# Fitting a minibinder to a Rad51-like domain

The surface this binder covers is a helical stretch of the target and a neighbouring strand, where hydrophobic side chains mix with serines and charged residues. The target is a DNA recombination and repair protein Rad51-like C-terminal domain-containing protein.

Target sequence: MELNSGYHEFNSKNLMPIYSSGDKKLDSLLEGGFHQDLIYLVYGNQKIITDILLKLSVESFKKYGFEEKVVFIDGNNKFNPYRVSSLAVTWGLSPKKVLDHILISRAFTYEQIIETLKYKLNELENSEKIRIVLVSGITTLWPDFEKKTFEELLKALAGIKRTVAKSNPLMILTAPLHENSKTKPIGGTALTHFGSVLILIEDKERYIEYKLIQHPSLPENRLVKWIPLKPKRRLKVSPKNTTLDEWF

Starting binder, 90 residues: MDEEKVQAYKKGSGKFLKELLKRVDPNKEFPILNKRKEFSLIWAGAAAAYAKKNGLLTEEKLDKIDEIADRFSNNEISEEEFLKEMEEVM

Backbone model:
């Protein structure tokens, strides 16, 4: 039964946005998409995962407009301006406007990840309305997880906790799959215990697999397998958009 | 007819990419980040999507453009190779 009145202030204030991944299969696995009140760890195939992050970001601008920004903290050199520009045009948005609202911070050392999560993100929160924070390859730059470097990882995670407590953006962390493990990210239990939802994404040659490793309320180990099929070519002509200038 | 549309979008895309480059965030300067590379990738992405929306290129060519752009983005090919391969497809 739908609510008879959209005027119930209580219901409106207590609803958290759900952000579509741009992929119906992943959204179905997550029962609608990414829920703002949960912290996500998505690990495995970094090319597929990055594309999901970019679709999520552009989809959020299409659905909710440009009043808020997306932060992309790039720890594994995966931000793809070609793909963002393509997605924007495909979905009827200005690539310039989309790219102006994705704030990118690229890290080359794990110390820079910590600095960004503890200090730069806090500064941005004071001057920007942040919708989504994407930490791409959060552990990629760590040389190891010995005593000191493990403590440094905990500093980065503490920065994320502060951001969630302060402004509560949708928080998605990504990491590669550990080479010698079929189920664990690089970063180990510190990372898996930190996230509320764990999603493993793998390219298994003949199919792509999304697997829900952990979720606070959904059954563990739910999965979707699918075979990438080329979509039918869509011929849509925009009579008023004959040049790229009109999109920017 | 189709060639005229292709020439029109190529002419407009150069102006768009110049304007986009004026908005590069100086706080994101990295030693390995090539601003010319970002410009080329942003242009190619917009152009590919325009070509798809307007039926200017086959699905096979659009898939090839995606592959070329991925290799360039990952530093697997040089700018010269990128431009050559893109010219052959487009």
């Amino acid at each position: 039964m739908e609510l008879n009145s959209g005027y119930h202030e209580f219901n409106s204030k207590n609803l958290m946005p759900i952000y579509s991944s741009g992929d119906k299969k992943l959204d179905s696995l997550l029962e609608g998409g990414f829920h703002q009140d949960l912290i996500y760890l998505v690990y495995g195939n970094q090319k597929i995962i990055t594309d999901i992050l970019l679709k999520l970001s552009v989809e959020s601008f299409k659905k909710y407009g440009f009043e808020e920004k997306v932060v992309f903290i790039d720890g594994n050199n995966k931000f793809n301006p070609y793909r963002v520009s393509s997605l924007a045009v495909t979905w009827g948005l200005s690539p310039k406007k989309v790219l102006d609202h994705i704030l990118i911070s690229r890290a080359f050392t794990y110390e820079q990840i910590i600095e960004t999560l503890k200090y730069k993100l806090n500064e941005l929160e004071n001057s920007e309305k942040i919708r989504i924070v994407l930490v791409s390859g959060i552990t990629t730059l760590w040389p190891d997880f010995e005593k000191k470097t493990f403590e440094e990882l905990l500093k980065a995670l503490a920065g994320i906790k502060r951001t969630v407590a302060k402004s509560n953006p949708l928080m998605i962390l990504t990491a590669p799959l550990h080479e010698n493990s079929k189920t664990k990210p690089i970063g180990g239990t510190a990372l898996t215990h930190f996230g509320s939802v764990l999603i493993l994404i793998e390219d298994k040659e003949r199919y792509i697999e999304y697997k829900l490793i952990q979720h606070p309320s959904l059954p563990e180990n739910r999965l979707v397998k699918w075979i990438p099929l080329k979509p039918k070519r869509r011929l849509k002509v925009s009579p008023k958009n004959t040049t790229l200038d009109e999109w920017f | 007819m189709d060639e005229e549309k292709v020439q029109a979008y190529k002419k407009g895309s150069g102006k768009f990419l110049k304007e986009l480059l004026k908005r590069v965030d100086p706080n994101k300067e990295f030693p390995i980040l090539n601003k010319r590379k970002e410009f080329s990738l942003i242009w190619a992405g917009a152009a590919a999507a325009y070509a798809k929306k307007n039926g200017l290129l086959t699905e096979e060519k659009l898939d090839k453009i995606d592959e070329i752009a991925d290799r360039f983005s990952n530093n697997e090919i040089s700018e010269e190779e990128f431009l050559k391969e893109m010219e052959e497809v487009m």

All structures and binding outcomes here are computed, not measured. Each candidate makes substitutions in the incumbent, the best binder so far, beginning with the starting design.

## Candidate 1

What happens if we change phenylalanine 30 to isoleucine, glutamate 38 to histidine and leucine 56 to tyrosine?

These substitutions are expected to hurt. In the binder's loop, Ile30 loses the contact Phe30 makes with target Ser105. His38 still rests on target Pro81, and position 56 makes no lasting contact either way. The binder shifts, and its first helix lets go of target Lys96.

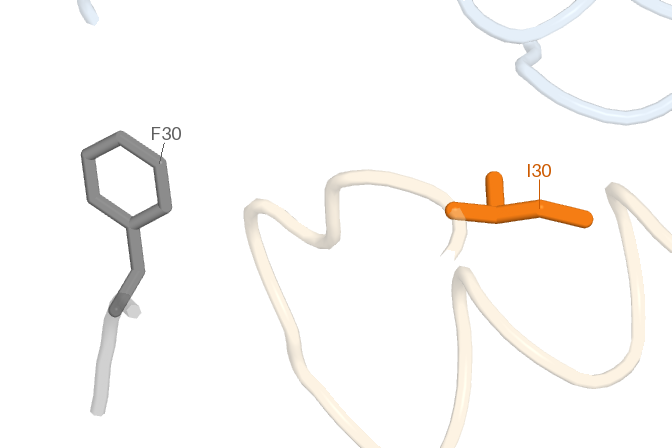
Phenylalanine 30 to isoleucine, with the old side chain gray and the new one orange; target residues, otherwise blue, are too distant to appear. The close-ups each come from a single predicted structure, whose polar contacts are dashed; the text counts only contacts that most of the models share.

## Candidate 2

How does the binder take tyrosine 50 to glutamine and leucine 57 to proline?

The pair is expected to hurt badly. Tyr50, on the binder's second helix, only grazes target Val89, and Leu57 lies off the interface, yet the candidate cannot be placed reliably. Proline restricts the backbone and may distort the loop.

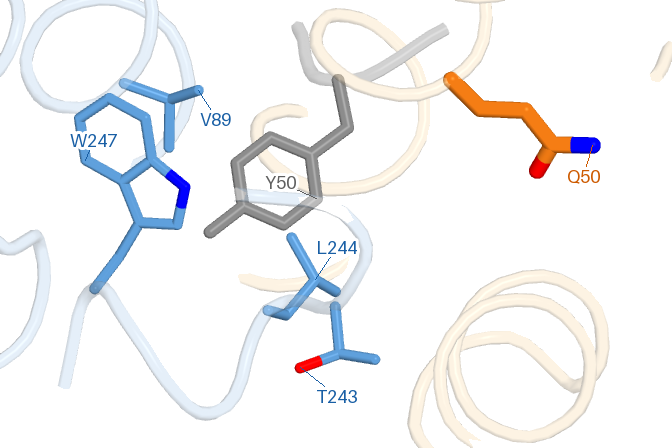
Tyrosine 50 to glutamine, overlaid on the earlier pose beside target Val89, Leu244 and Trp247.

## Candidate 3

What about phenylalanine 30 to tryptophan with glutamate 38 to aspartate?

This is expected to help greatly, and it becomes the incumbent. Where Phe30 meets only target Ser105, Trp30 also reaches Val71, Ile104, Thr116, Lys120 and Leu124 in a shifted pose. Glu38 leans on target Pro81, whereas the shorter Asp38 forms a salt bridge with target Arg106. Binder Pro31 gains a backbone hydrogen bond to target Ile104. The broader ring, the charge pair or both could be responsible.

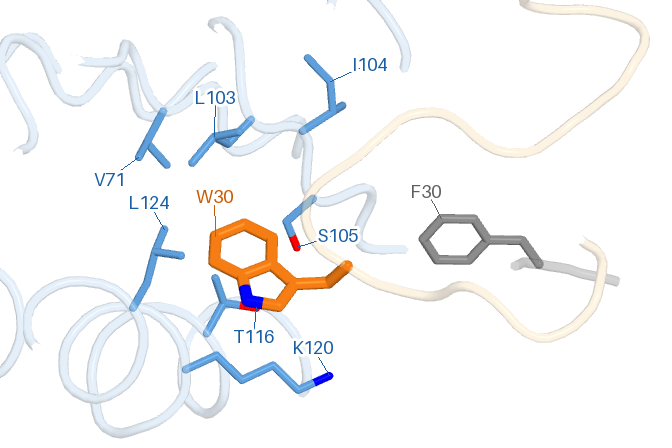
Phenylalanine 30 to tryptophan among target Val71, Ile104, Ser105, Lys120 and Leu124.

## Candidate 4

Where do alanine 8 to tyrosine, lysine 53 to methionine and leucine 62 to phenylalanine lead?

They are expected to hurt severely. Met53 touches target Val89 but cannot donate lysine's hydrogen bond to its backbone. Neither new ring finds much to hold: Tyr8 has no steady partner, and Phe62 just brushes target Ser86. The pose moves, and binder Trp30 loses target Ile104 and Ser105.

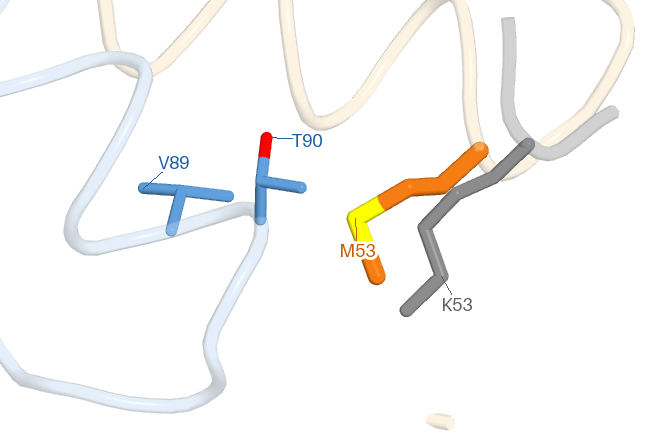
Lysine 53 to methionine beside target Val89 and Thr90.

## Candidate 5

What follows from proline 31 to serine, leucine 33 to alanine and alanine 46 to glycine?

Together they are expected to hurt greatly. Ser31 lacks proline's contact with target Leu103 and its backbone bond to Ile104. Ala33 falls short of target Phe79, Pro81 and Ile104, while Gly46 has no methyl group to lay against target Pro95 and Trp247. Lost hydrophobic contact is a plausible cause.

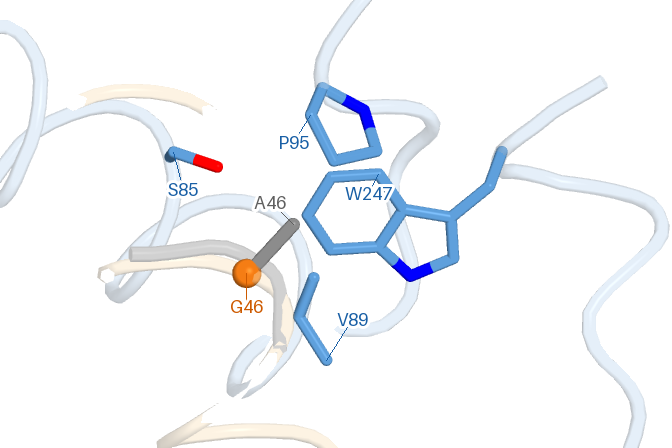
Alanine 46 to glycine near target Ser85, Pro95 and Trp247.

## Candidate 6

How do proline 31 to glycine, leucine 41 to aspartate and tyrosine 50 to alanine fare?

The set is expected to hurt badly, leaving no dependable pose. In the incumbent, Leu41 lies against target Tyr82, and Tyr50 against target Thr243, Leu244 and Trp247. Charging one contact and trimming the other probably disrupts both patches, while glycine may loosen the loop.

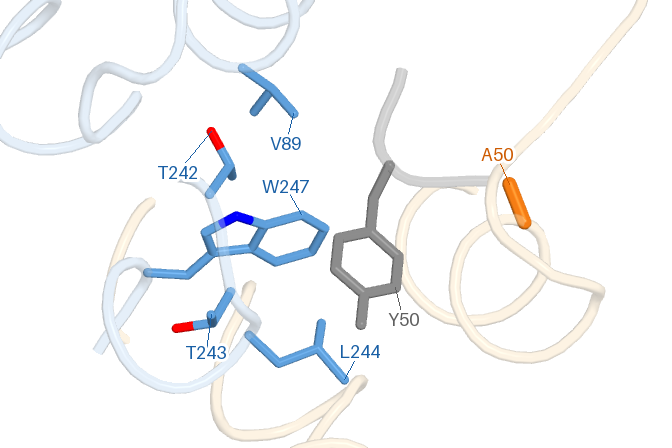
Tyrosine 50 to alanine, overlaid on the earlier pose beside target Thr243, Leu244 and Trp247.

## Candidate 7

What if we make only proline 31 to serine and alanine 46 to glycine?

These two are expected to hurt. Ser31 again only skims target Ile104, and Gly46 keeps its backbone bond to target Ser85 but loses its packing. The setback is smaller than in candidate 5, which differs only at binder position 33, suggesting that leucine serves better there than alanine.

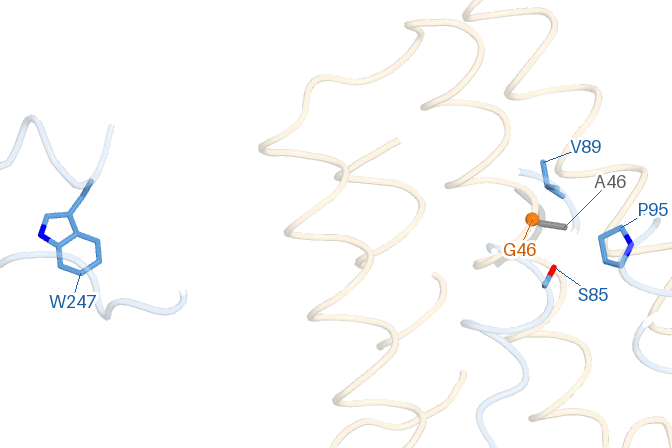
Alanine 46 to glycine with target Ser85, Val89, Pro95 and Trp247.

## Candidate 8

What comes of proline 31 to phenylalanine and aspartate 66 to glutamine?

The combination is expected to hurt considerably. Phe31 preserves the backbone bond to target Ile104, but Gln66, on the third helix, loses aspartate's hydrogen bond to target Tyr82. The binder shifts and its Leu41 also leaves Tyr82, so that bond may help position the helices.

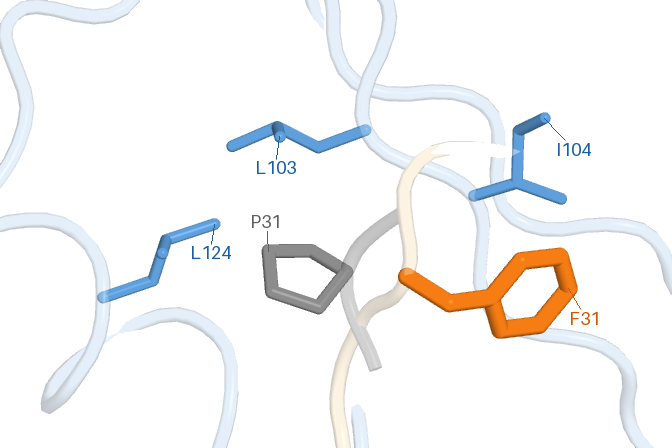
Proline 31 to phenylalanine beside target Leu103, Ile104 and Leu124.

## Candidate 9

How about proline 31 to serine, phenylalanine 39 to alanine and isoleucine 42 to phenylalanine?

Expected to help greatly, all three pass into a new incumbent. On the second helix, Phe42 keeps isoleucine's contacts with target Pro81, Ser85 and Leu99 and adds Pro95. Position 39 stays off the interface, and Ser31 gives up proline's contacts. Binder Glu19 and Glu29 gain salt bridges to target Lys96 and Lys120, respectively. The ring plausibly fills its hydrophobic patch better, although its effect is not isolated.

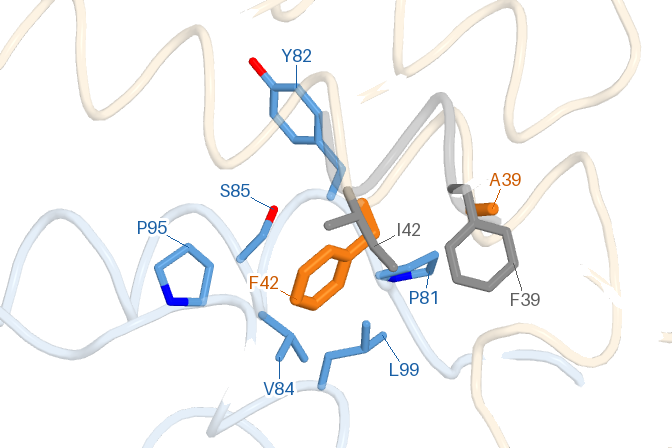
Isoleucine 42 to phenylalanine and phenylalanine 39 to alanine, with target Pro81, Ser85, Pro95 and Leu99.

## Candidate 10

What do tyrosine 9 to phenylalanine and asparagine 54 to tyrosine do?

Little change is expected, and the incumbent stays. Tyr9 and Asn54 only brush target Leu244 and Ser238, and their replacements find no steady partner, so there seems little to lose.

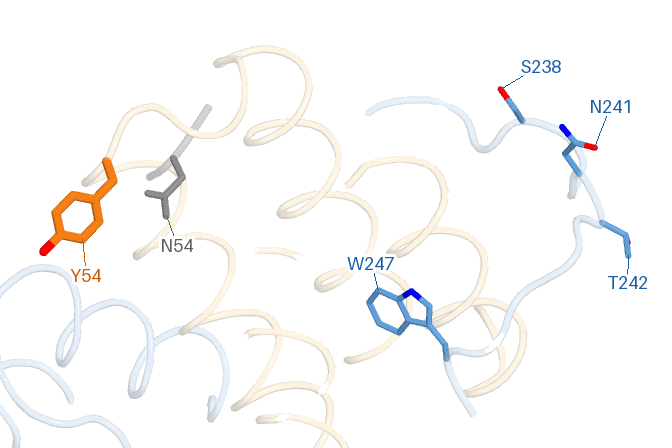
Asparagine 54 to tyrosine near target Ser238, Asn241 and Trp247.

## Candidate 11

How does the design respond to lysine 35 to serine and lysine 52 to glutamate?

They are expected neither to help nor to hurt, and are not kept. Ser35 removes a positive charge near target Arg106 but also loses contact with it, and Glu52 leaves target Leu235. Reduced repulsion may offset the lost packing.

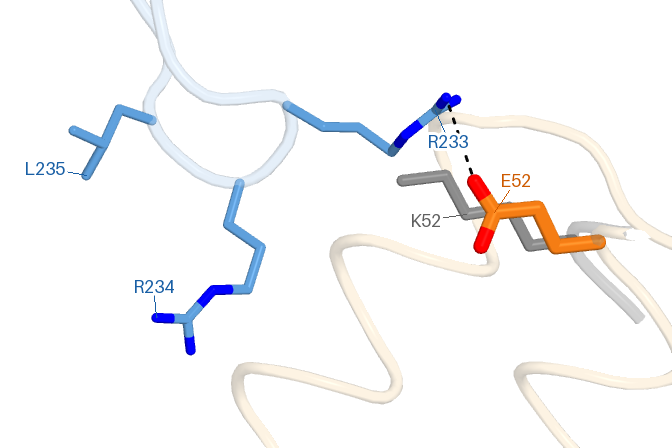
Lysine 52 to glutamate beside target Arg233, Arg234 and Leu235.

## Candidate 12

What is the effect of glycine 12 to arginine with tryptophan 30 to phenylalanine?

Predicted binding stays about level, so the incumbent remains. Arg12, on the first helix, reaches target Leu244 and Phe248 and pairs with Asp245. Phe30 retains most of tryptophan's contacts, far more than it makes in the starting design. Its reach apparently depends on the rest of the binder.

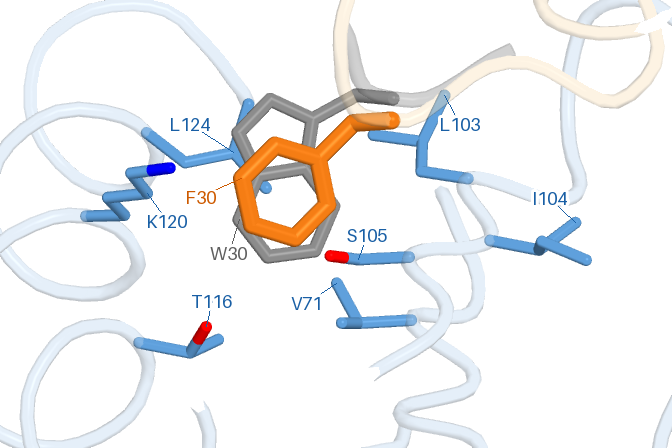
Tryptophan 30 to phenylalanine among target Val71, Leu103, Lys120 and Leu124.

## Candidate 13

Where do alanine 46 to histidine and aspartate 66 to phenylalanine take us?

They are expected to hurt severely, and no reliable pose emerges. Ala46 sits close against target Ser85 and Pro95, where histidine may not fit. The Phe66 side chain also cannot hydrogen-bond to target Tyr82.

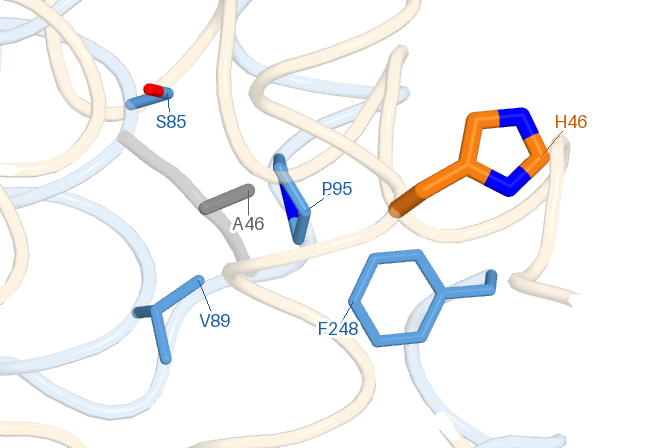
Alanine 46 to histidine, overlaid on the earlier pose beside target Ser85, Pro95 and Phe248.

## Candidate 14

What if we combine tryptophan 30 to phenylalanine, lysine 35 to asparagine and alanine 46 to glycine?

No real difference is expected, and the incumbent holds. Phe30 again covers most of tryptophan's patch, Asn35 scarcely reaches target Arg106, and Gly46 loses target Pro95 while still bonding to Ser85. Glycine thus appears tolerable here, although it belongs to two earlier setbacks.

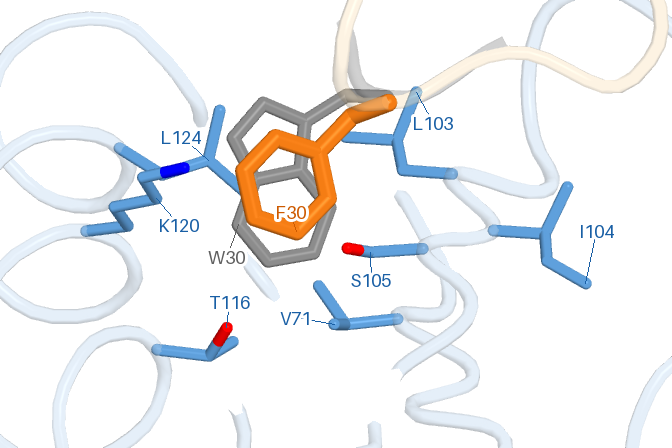
Tryptophan 30 to phenylalanine with target Val71, Ser105, Thr116 and Leu124.

## Candidate 15

How do isoleucine 32 to lysine, phenylalanine 42 to histidine and glycine 45 to alanine turn out?

This trio is expected to hurt badly, with no trustworthy placement. In the incumbent, Ile32 lies on target Phe79, Leu99 and Ile102, and Phe42 shares Leu99. Charged or polar replacements probably suit that oily surface poorly, and Ala45 may crowd the target helix.

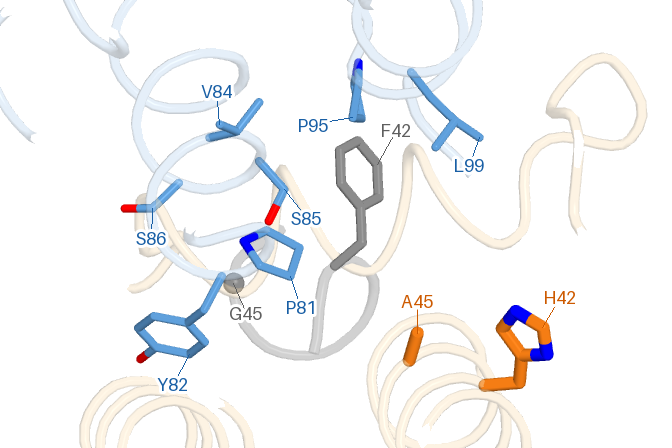
Phenylalanine 42 to histidine and glycine 45 to alanine, overlaid on the earlier pose beside target Pro81, Tyr82, Ser85 and Leu99.

## Candidate 16

What about isoleucine 32 to tryptophan and alanine 44 to leucine?

The pair is expected to hurt. Trp32 trades target Ile102 for Pro81, Ile104 and a backbone bond to Arg106, while Leu44 stays on target Tyr82. Binder Trp30 loses target Ile73, and binder Asp38 loses Pro81. These mixed changes do not clearly explain the result.

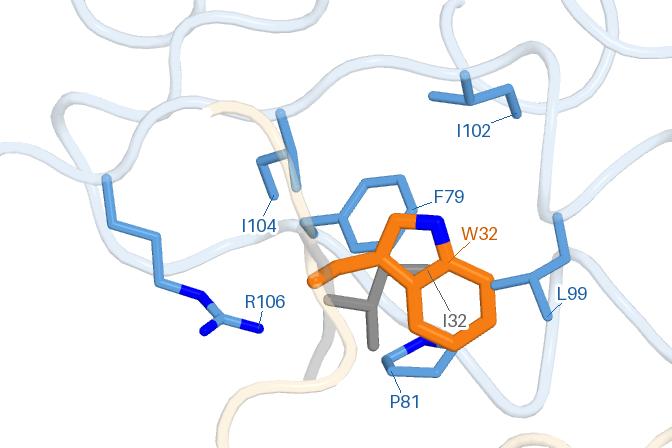
Isoleucine 32 to tryptophan among target Phe79, Pro81, Leu99 and Ile104.

## Candidate 17

What happens with glutamate 19 to tyrosine and tryptophan 30 to threonine?

These are expected to hurt greatly. Tyr19 cannot keep the salt bridge to target Lys96, and the small Thr30 loses all of tryptophan's contacts. The binder slides into another pose, probably because both attachments are gone.

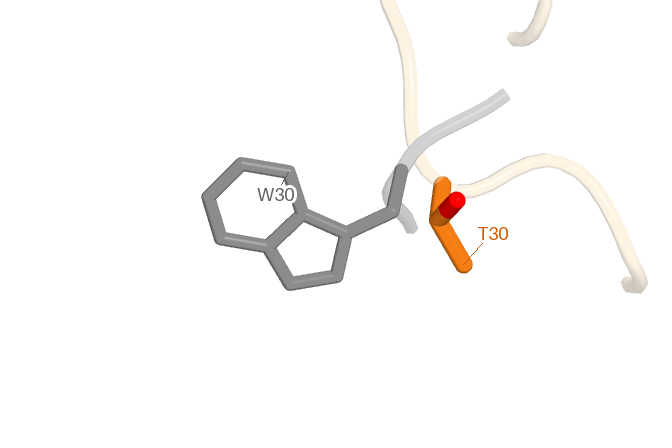
Tryptophan 30 to threonine, with no target residue near enough to draw.

## What this target wants

The best design overall is candidate 9, predicted to bind far better than the start. It carries Trp30, Ser31, Asp38, Ala39 and Phe42.

Final sequence: MDEEKVQAYKKGSGKFLKELLKRVDPNKEWSILNKRKDASLFWAGAAAAYAKKNGLLTEEKLDKIDEIADRFSNNEISEEEFLKEMEEVM

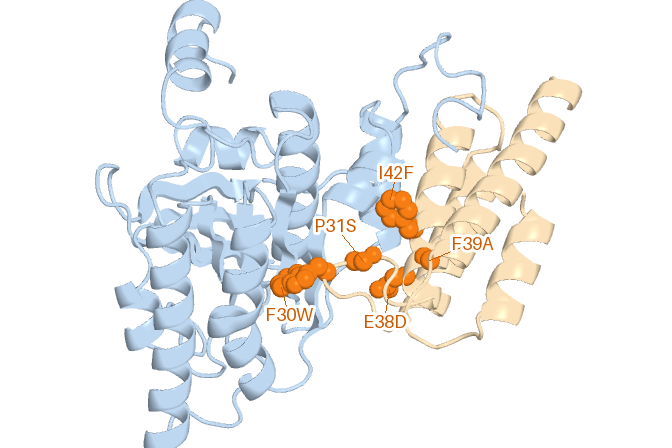
The final complex, with the target pale blue, the binder pale orange and side chains that differ from the start as orange spheres.

In the binder's loop, the predictions favor an aromatic ring at position 30, either tryptophan or phenylalanine, over target Val71, Leu103 and Leu124. Isoleucine at 32 and leucine at 33 continue this hydrophobic cover toward target Leu99.

On the second helix, they favor phenylalanine at 42 against target Pro81, Pro95 and Leu99, with very small residues at 45 and 46. Binder Leu41 and Asp66 hold target Tyr82 through packing and a hydrogen bond. Binder Tyr50 covers target Leu244 and Trp247, and binder Lys53 bonds to the backbone of target Val89. Acidic side chains at binder positions 19, 29 and 38 complement target Lys96, Lys120 and Arg106.

Because the substitutions come in groups, the warnings are inferences: avoid losing the ring at 30 or 50, placing polar side chains at 32, 41 or 42, adding bulk at 46, or giving up the hydrogen bonds at 53 and 66.